# Side-chain substitutions in a minibinder against an eL8-family ribosomal protein

The site poses a problem of mixed chemistry: a binder has to cover hydrophobic helix surfaces while accommodating nearby charges and exposed backbone groups, which are costly to take out of water. The target is a ribosomal protein eL8/eL30/eS12/Gadd45 domain-containing protein from the Terrabacteria group, and the binder is a helical miniprotein of 89 residues.

Target sequence: MNDWLKHLGLAYRAGKIVTGEDNIIYHIREKKVNLVIVATNASNNTKKKYFDKCSFYNIQCIEQGTIQDISHAIGKNNRVAVGVTDAGFAKGLLAKILK

Starting binder sequence: NESEENLSPSEKVRRRLLQSMKIFDLYKEKNGGGESDEDLAIRLLKTFMPSLLKSLLAVVKEEKGKTAKEILREVIKEYRRRQREAAAQ

Here is the predicted structure of the unmutated complex.
């Protein structure tokens, strides 16, 4: 498992990851999320939805990892996106992705 | 949808690019400066936002007035301007 996916798992266990479309969008609208990660193999409509919402609310949104990789890292199924609710974890994830 | 219905495709892409510049600042200092701002922005878009890069390239093809680097230069300039104004508040 890639270092950033291990770090995503740590963030999930620390209670700093929100999942579920309605829950993620709620946190985007409330500006309670520091980073949204959308799976690279999510549908174009899903990517557009998250990117448009994040753009509107000035939340950083990236495309990284497959649905399978993200889901496995947090012990869930079919997670097309996650919201990171902690600035430190968000910065650490971005750093590990770029290396 | 709450805000983008009246924006042209170019305006939508520029707004999204502006929102993305936080990542650019994170890596500008770490990268050590051997790369132009526009080249770094393209590399970060390829890594983190390939769908946005695709949208930028589509706008460039359709509008034929500016290159991707010219659009990115304008966005980076506007981002820097907003940072300076925020710091002055």
């Amino acid at each position: 498992m890639n270092d950033w996916l291990k770090h995503l798992g740590l963030a999930y266990r620390a209670g700093k990851i929100v999942t579920g479309e309605d829950n993620i969008i709620y946190h985007i609208r409330e500006k309670k999320v520091n980073l949204v990660i959308v799976a690279t193999n999510a549908s174009n409509n899903t990517k557009k939805k998250y990117f448009d919402k994040c753009s509107f609310y000035n939340i950083q949104c990236i495309e990284q990892g497959t649905i399978q990789d993200i889901s496995h890292a947090i012990g869930k199924n079919n997670r097309v996106a996650v919201g990171v609710t902690d600035a430190g974890f968000a910065k650490g994830l971005l750093a590990k992705i770029l290396k | 949808n709450e805000s983008e219905e009246n924006l042209s495709p170019s305006e939508k892409v520029r707004r999204r690019l502006l929102q993305s510049m936080k990542i650019f600042d994170l890596y500008k200092e770490k990268n050590g400066g051997g790369e132009s701002d526009e080249d770094l922005a393209i590399r970060l878009l390829k890594t983190f936002m390939p769908s946005l890069l695709k949208s930028l390239l589509a706008v460039v093809k359709e509008e034929k007035g500016k290159t991707a680097k010219e659009i990115l230069r304008e966005v980076i300039k506007e981002y820097r301007r907003r940072q300076r104004e925020a710091a002055a508040q």

The structures and binding effects described here may be plausible, but all are computed and none is measured. Each round modifies the current lead, the best design up to that point.

## Round 1: p.Gln19Asn

Binder Gln19, in helix 1, rests against target Ser55. Shortening it by one methylene is predicted to be neutral. Asn19 keeps that contact and hydrogen-bonds to the backbone of target Ile59, so either amide seems to fit. The starting design remains the current lead.

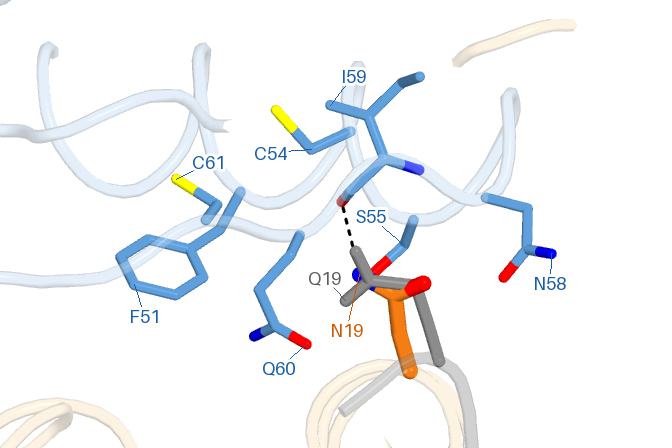
The p.Gln19Asn site, with the old side chain in gray, the new one in orange and target residues, including Ser55 and Ile59, in blue. These views use one predicted model apiece and draw its polar contacts as dashes; the text counts only contacts that most of the models share.

## Round 2: p.Glu4Tyr

Glu4 lies in the binder's N-terminal loop and has no lasting contact with the target. Tyrosine here is expected to enhance affinity and is carried forward. It hydrogen-bonds to target Asp52 and lies against Asp52, Ser55 and Phe56, while binder Arg15 and Gln19 gain hydrogen bonds. The ring may help secure the loop to this target helix.

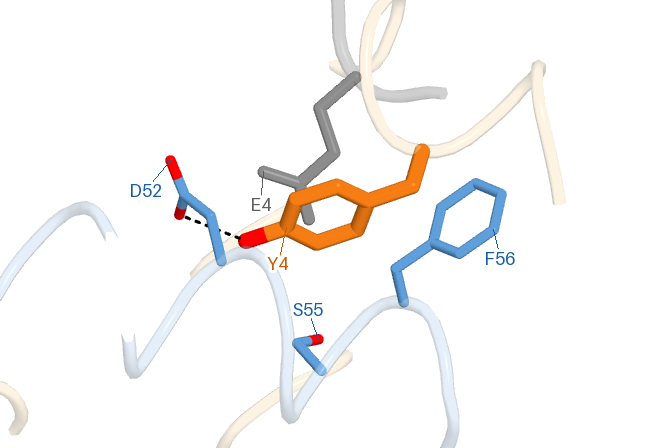
Substitution p.Glu4Tyr beside target Asp52, Ser55 and Phe56.

## Round 3: p.Ser51Asp

Binder Ser51, in helix 3, hydrogen-bonds to target Glu63 through both backbone and side chain. The aspartate variant is a far poorer predicted binder and is dropped. No reliable bound arrangement emerges, but replacing a hydroxyl donor with a carboxylate next to a glutamate plausibly turns attraction into repulsion.

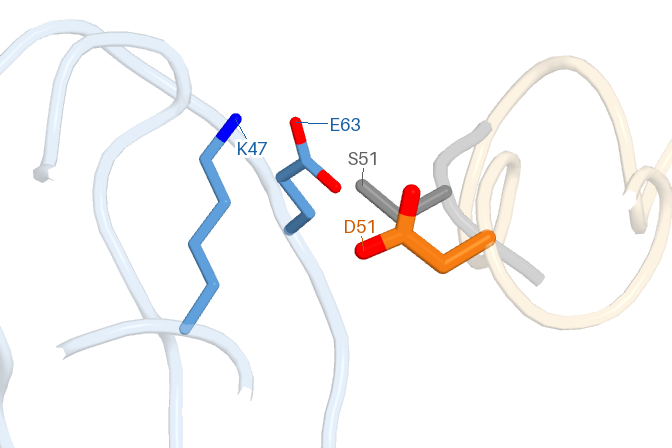
Target Lys47 and Glu63 around p.Ser51Asp.

## Round 4: p.Gln19Asn/p.Ile23Thr/p.Tyr27Phe

Along binder helix 1, Gln19 hydrogen-bonds to target Ser55, Asn58 and Gln60, Ile23 touches target Gln60 and Leu94, and Tyr27 meets target Leu98. Changing all three is predicted to be deleterious, so the current lead stands.

Asn19 bonds to the backbone of target Ile59, Thr23 bonds to target Gln60, and Phe27 contacts target Leu94, Ala95 and Leu98. Meanwhile, binder Tyr4 loses its packing against target Ser55 and Phe56. That loss may matter, but no single substitution can be blamed.

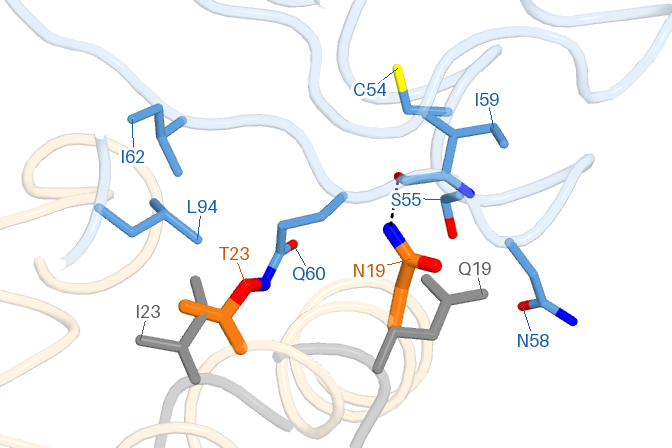
Substitutions p.Gln19Asn/p.Ile23Thr near target Ser55, Ile59, Gln60 and Leu94.

## Round 5: p.Phe48Tyr

Binder Phe48, in helix 2, sits among target Ile62, Ile97 and Leu98 and pairs its backbone with that of target Glu63. Adding a hydroxyl is predicted to be beneficial, and Tyr48 joins the current lead. The backbone pairing persists, and the ring contacts target Gln64, Ile97 and Leu98. A new hydrogen bond to the Ile97 backbone probably helps by satisfying a polar group at the edge of a hydrophobic patch.

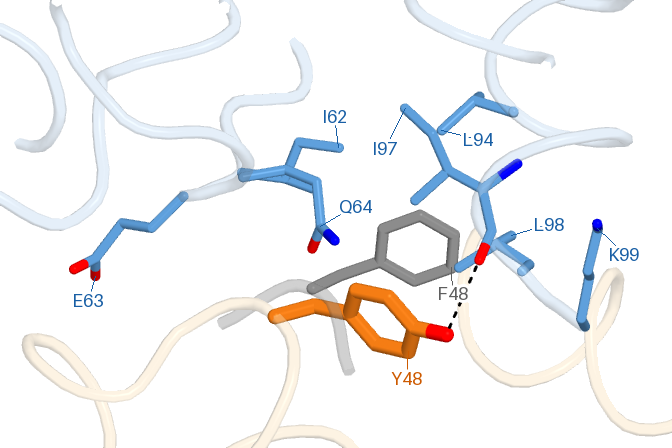
Substitution p.Phe48Tyr among target Ile62, Glu63, Gln64, Ile97 and Leu98.

## Round 6: p.Arg16Gln

Binder Arg16, in helix 1, lies across target Phe51 and Ser55 and hydrogen-bonds to the backbone of target Cys61. Glutamine is expected to reduce affinity and is not kept. It bonds to target Asp52 and still touches Ser55, but gives up Phe51 and Cys61. Binder Arg15 and Gln19 also lose hydrogen bonds to Ser55, suggesting that the cost spreads to neighbouring residues.

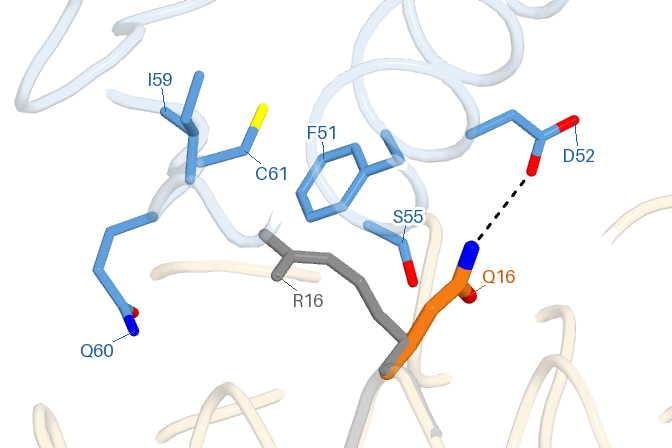
A view of p.Arg16Gln with target Phe51, Asp52, Ser55 and Cys61.

## Round 7: p.Gln19Asn

With Tyr4 and Tyr48 in the binder, its Gln19 hydrogen-bonds to target Ser55, Asn58 and Gln60. Asparagine again leaves predicted affinity about the same, and the current lead is unchanged. Asn19 stays against Ser55 and Asn58, and its bond to the backbone of target Ile59 may offset those it gives up.

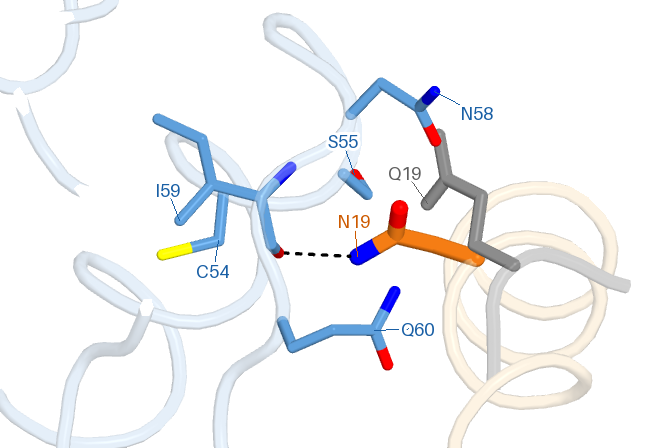
Target Ser55, Asn58, Ile59 and Gln60 around p.Gln19Asn.

## Round 8: p.Tyr27Phe

Binder Tyr27 leans on target Leu98. Removing its hydroxyl gives a poorer predicted binder, so tyrosine stays. Phe27 only grazes Leu98, and binder Gln19 loses its bond to target Asn58. The hydroxyl has no evident target partner in the current lead, so it may act indirectly by positioning the ring.

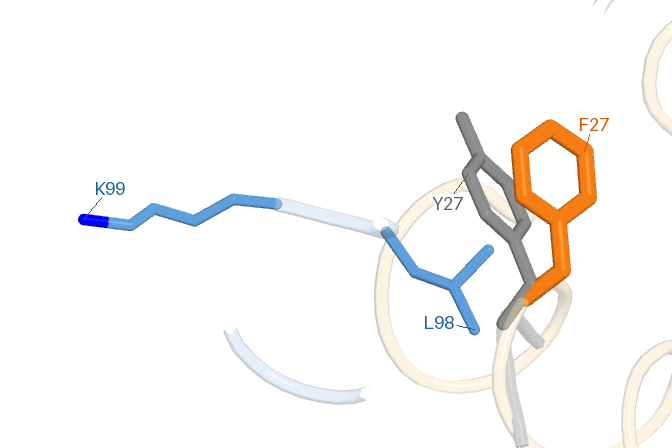
Substitution p.Tyr27Phe beside target Leu98 and Lys99.

## Round 9: p.Arg16Ser

Serine replaces binder Arg16, which spans target Phe51, Ser55 and the Cys61 backbone. The change is predicted to be strongly deleterious and is discarded. Ser16 hydrogen-bonds to Ser55 but reaches neither Phe51 nor Cys61, and binder Arg15 and Gln19 lose hydrogen bonding too. Serine is probably too small to cover this surface.

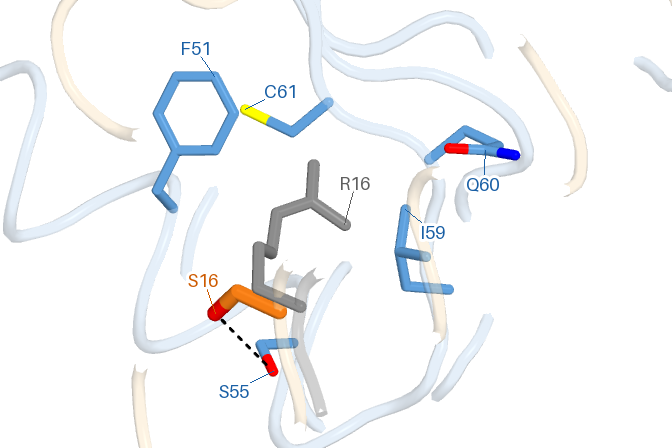
The p.Arg16Ser site with target Phe51, Ser55 and Cys61.

## Round 10: p.Gln19Arg

Binder Gln19, bonded to target Ser55, Asn58 and Gln60, becomes arginine. This is expected to reduce affinity sharply, and the current lead stands. Arg19 engages only Asn58, while binder Arg15 loses its bonds to the backbone of target Ser55 and Phe56. A long, charged side chain seems to fit badly where compact amides are tolerated.

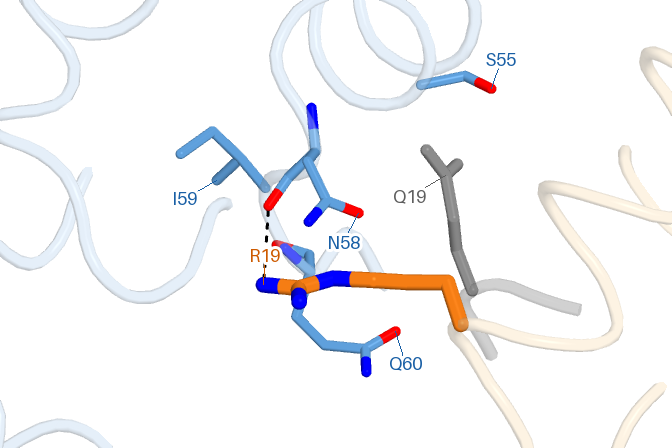
Substitution p.Gln19Arg near target Ser55, Asn58 and Gln60.

## Round 11: p.Tyr4Asn/p.Arg16Leu/p.Lys30Arg

Binder Tyr4 covers target Asp52, Ser55 and Phe56, and binder Arg16 meets target Phe51, Ser55 and Cys61. Lys30, in binder helix 1, bonds to the backbone of target Ala95. The triple variant is a poorer predicted binder and is set aside.

Asn4 touches only Phe56, Leu16 keeps the packing without the Cys61 bond, and Arg30 still bonds to Ala95. Binder Glu2 gains salt bridges to target Arg29 and Lys53, which apparently fail to offset the losses, including those at binder Gln19. The individual effects are unresolved.

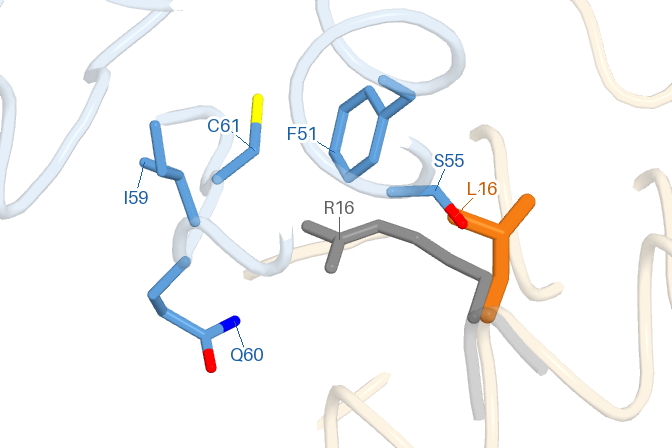
Substitution p.Arg16Leu with target Phe51, Ser55 and Cys61.

## Round 12: p.Leu26Phe/p.Asn31Leu/p.Met49Gln

These binder residues make only glancing contacts. In helix 1, Leu26 is near target Leu94 and Leu98, and Asn31 is near target Leu98 and Lys99. Loop residue Met49 brushes target Phe51 and the stretch from Gln60 to Glu63.

Together the substitutions are predicted to be highly deleterious, and none is kept. The complex cannot be modelled with confidence, so contacts offer no explanation. Residues that hardly meet the target may still shape the binder's fold or fit.

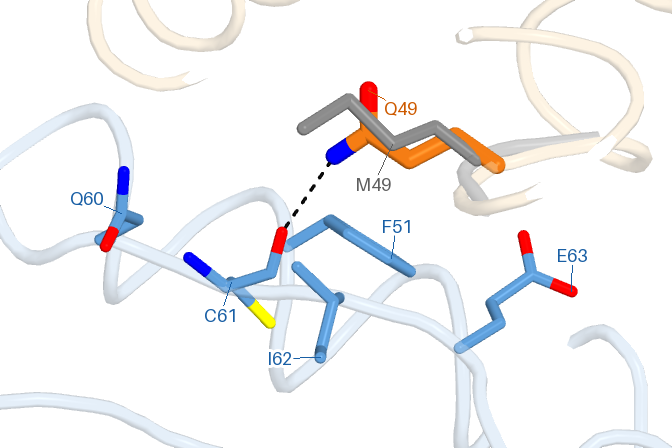
Substitution p.Met49Gln near target Phe51, Ile62 and Glu63.

## Round 13: p.Lys30Ile

Binder Lys30 donates a hydrogen bond to the backbone of target Ala95. Isoleucine yields a better predicted binder, which becomes the current lead. Ile30 nestles against target Ala95 and Lys99, binder Leu26 settles onto target Leu94, and binder Asn31 bonds to the backbone of target Leu98. Nonpolar packing, and perhaps the removal of a positive charge near Lys99, likely suits this end of the target.

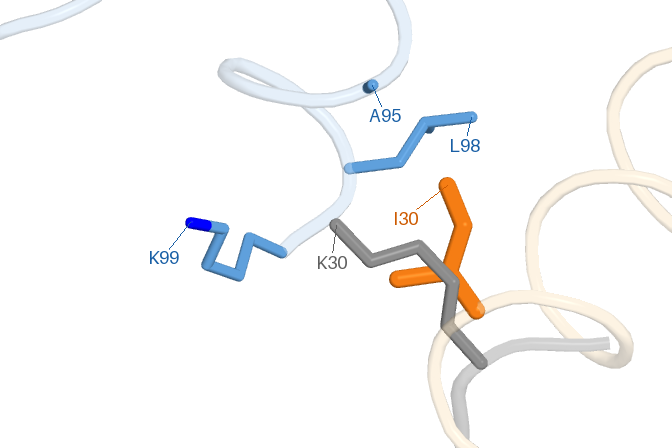
Target Ala95, Leu98 and Lys99 around p.Lys30Ile.

## Round 14: p.Thr47Asn

Binder Thr47, in helix 2, only skims target Glu63 and Gln64. Asparagine is predicted to be neutral and is not adopted. Its contacts are just as faint, consistent with a peripheral position.

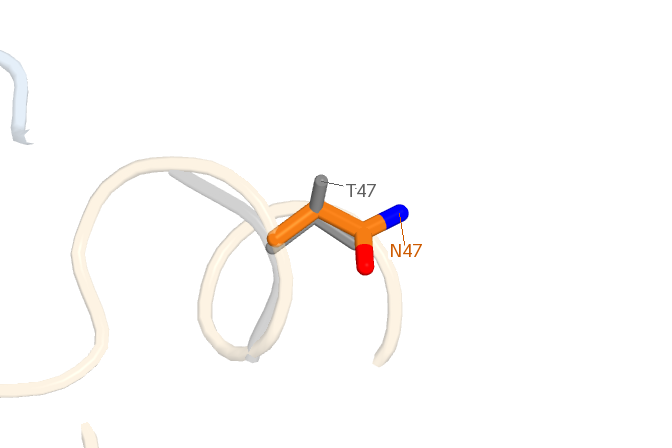
The p.Thr47Asn site, with no target residue near enough to be drawn.

## Round 15: p.Tyr4Glu/p.Arg16Gln/p.Gln19Asn

Binder Tyr4 contacts target Asp52, Ser55 and Phe56, binder Arg16 rests on target Phe51 and Ser55, and binder Gln19 engages target Ser55, Asn58 and Gln60. The combination is expected to enhance affinity and is carried forward whole.

The restored Glu4 has no stable target partner, Gln16 keeps the arginine's packing, and Asn19 bonds to the backbone of target Ile59. Binder Glu2 now forms salt bridges with target Arg29 and Lys53 and lies against Phe56.

In earlier single comparisons, Glu4 and Gln16 are each disfavored and Asn19 is neutral, so the effects appear to depend on context. A rearranged N-terminal loop may contribute, although the same Glu2 contacts do not suffice in round 11.

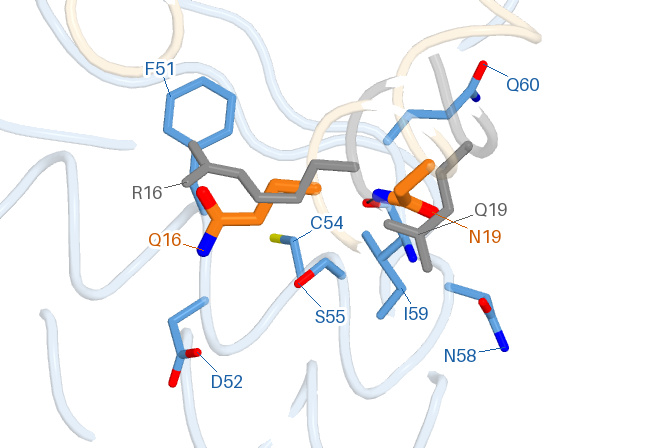
Substitutions p.Arg16Gln/p.Gln19Asn with target Phe51, Ser55, Asn58 and Ile59.

## Round 16: p.Glu5Gln/p.Lys22Met/p.Tyr48Glu

Binder loop residue Glu5 touches target Phe56, close to the like charge of target Asp52. Lys22, in binder helix 1, grazes target Gln60, and binder Tyr48 sits against target Gln64, Ile97 and Leu98. This variant is a much poorer predicted binder and is rejected.

Glu48 retains only the backbone pairing with target Glu63, Gln5 disengages, and Met22 remains marginal. Binder Glu2 loses its salt bridges, though binder Glu4 picks up target Lys53. Exchanging an aromatic ring for a charge at a hydrophobic patch is a likely cause, but it is not tested alone.

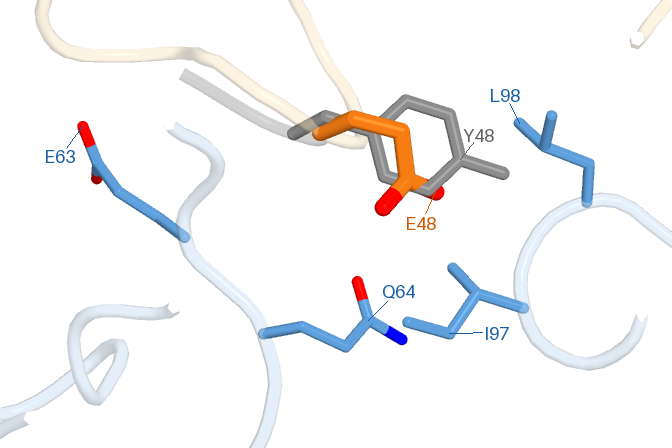
Substitution p.Tyr48Glu beside target Glu63, Gln64, Ile97 and Leu98.

## Round 17: p.Arg15Leu/p.Asn19His/p.Pro50Tyr

Arg15, in binder helix 1, forms a salt bridge with target Asp52 and contacts target Ser55 and Phe56. Binder Asn19 bonds to the backbone of target Ile59, and Pro50, in binder helix 3, rests on target Glu63. Replacing them is expected to reduce affinity, so the current lead holds.

Leu15 scarcely reaches Ser55, His19 trades the Ile59 bond for a backbone-mediated one to target Gln60, and Tyr50 bonds to Glu63 through its backbone. The salt bridges of binder Arg15 and Glu2 disappear, which may account for the combined result.

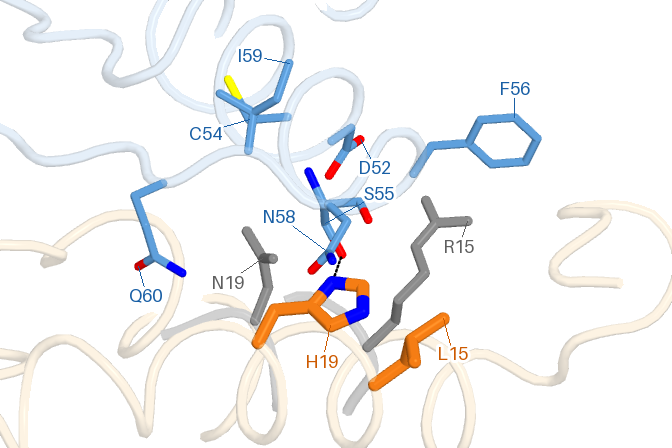
Substitutions p.Arg15Leu/p.Asn19His near target Asp52, Ser55, Ile59 and Gln60.

## Round 18: p.Gln16His

Binder Gln16 lies against target Phe51 and Ser55. Histidine is predicted to be strongly deleterious and is not kept. It touches the same residues, but neighbouring binder Arg15 loses its salt bridge to target Asp52 and its hydrogen bonds to Asp52 and Ser55. The rigid ring may push that arginine out of position.

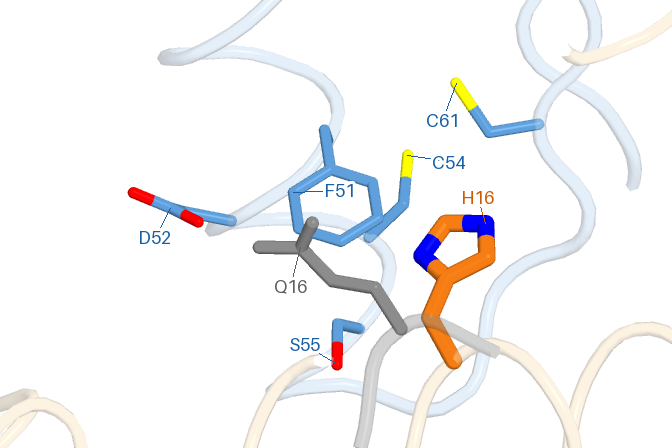
Target Phe51, Asp52 and Ser55 around p.Gln16His.

## The overall best design

The best design comes from round 15 and is a far better predicted binder than the start, with a confidently modelled interface. Its net changes are p.Arg16Gln/p.Gln19Asn/p.Lys30Ile/p.Phe48Tyr.

Final binder sequence: NESEENLSPSEKVRRQLLNSMKIFDLYKEINGGGESDEDLAIRLLKTYMPSLLKSLLAVVKEEKGKTAKEILREVIKEYRRRQREAAAQ

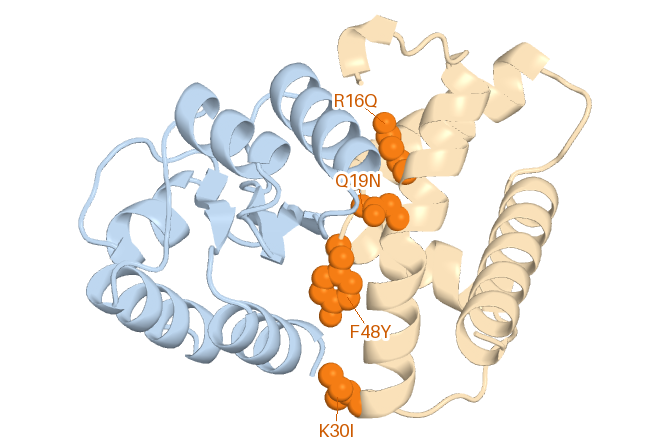
The whole final complex, with the target in pale blue, the binder in pale orange and side chains that differ from the start as orange spheres.

## What this target wants from a binder

At the target's C-terminal end, from Leu94 to Lys99, the predictions favor hydrophobic cover with hydrogen bonds to exposed backbone. Binder Ile23, Leu26, Tyr27, Ile30 and Tyr48 provide the cover, while Asn31 and Tyr48 provide the bonds. Single substitutions support tyrosine over phenylalanine at positions 27 and 48, and isoleucine over lysine at 30. At target Glu63, the favored arrangement is backbone pairing from binder residue 48 and a small donor, serine, at binder position 51.

Around target Phe51 to Ile59, the predictions favor a neutral amide at binder position 19 and a flexible side chain of sufficient reach at 16, either arginine or glutamine depending on the rest of the design. In the best design, binder Arg15 pairs with target Asp52, and binder Glu2 with target Arg29 and Lys53. Binder Tyr4 offers another way to engage this face.

The predictions argue against aspartate at binder position 51, arginine at 19, and serine or histidine at 16. Less directly, they also disfavor an acid at 48 and the loss of Arg15. Because substitutions here often alter other residues' contacts, binder positions 4, 16 and 19 are best judged together.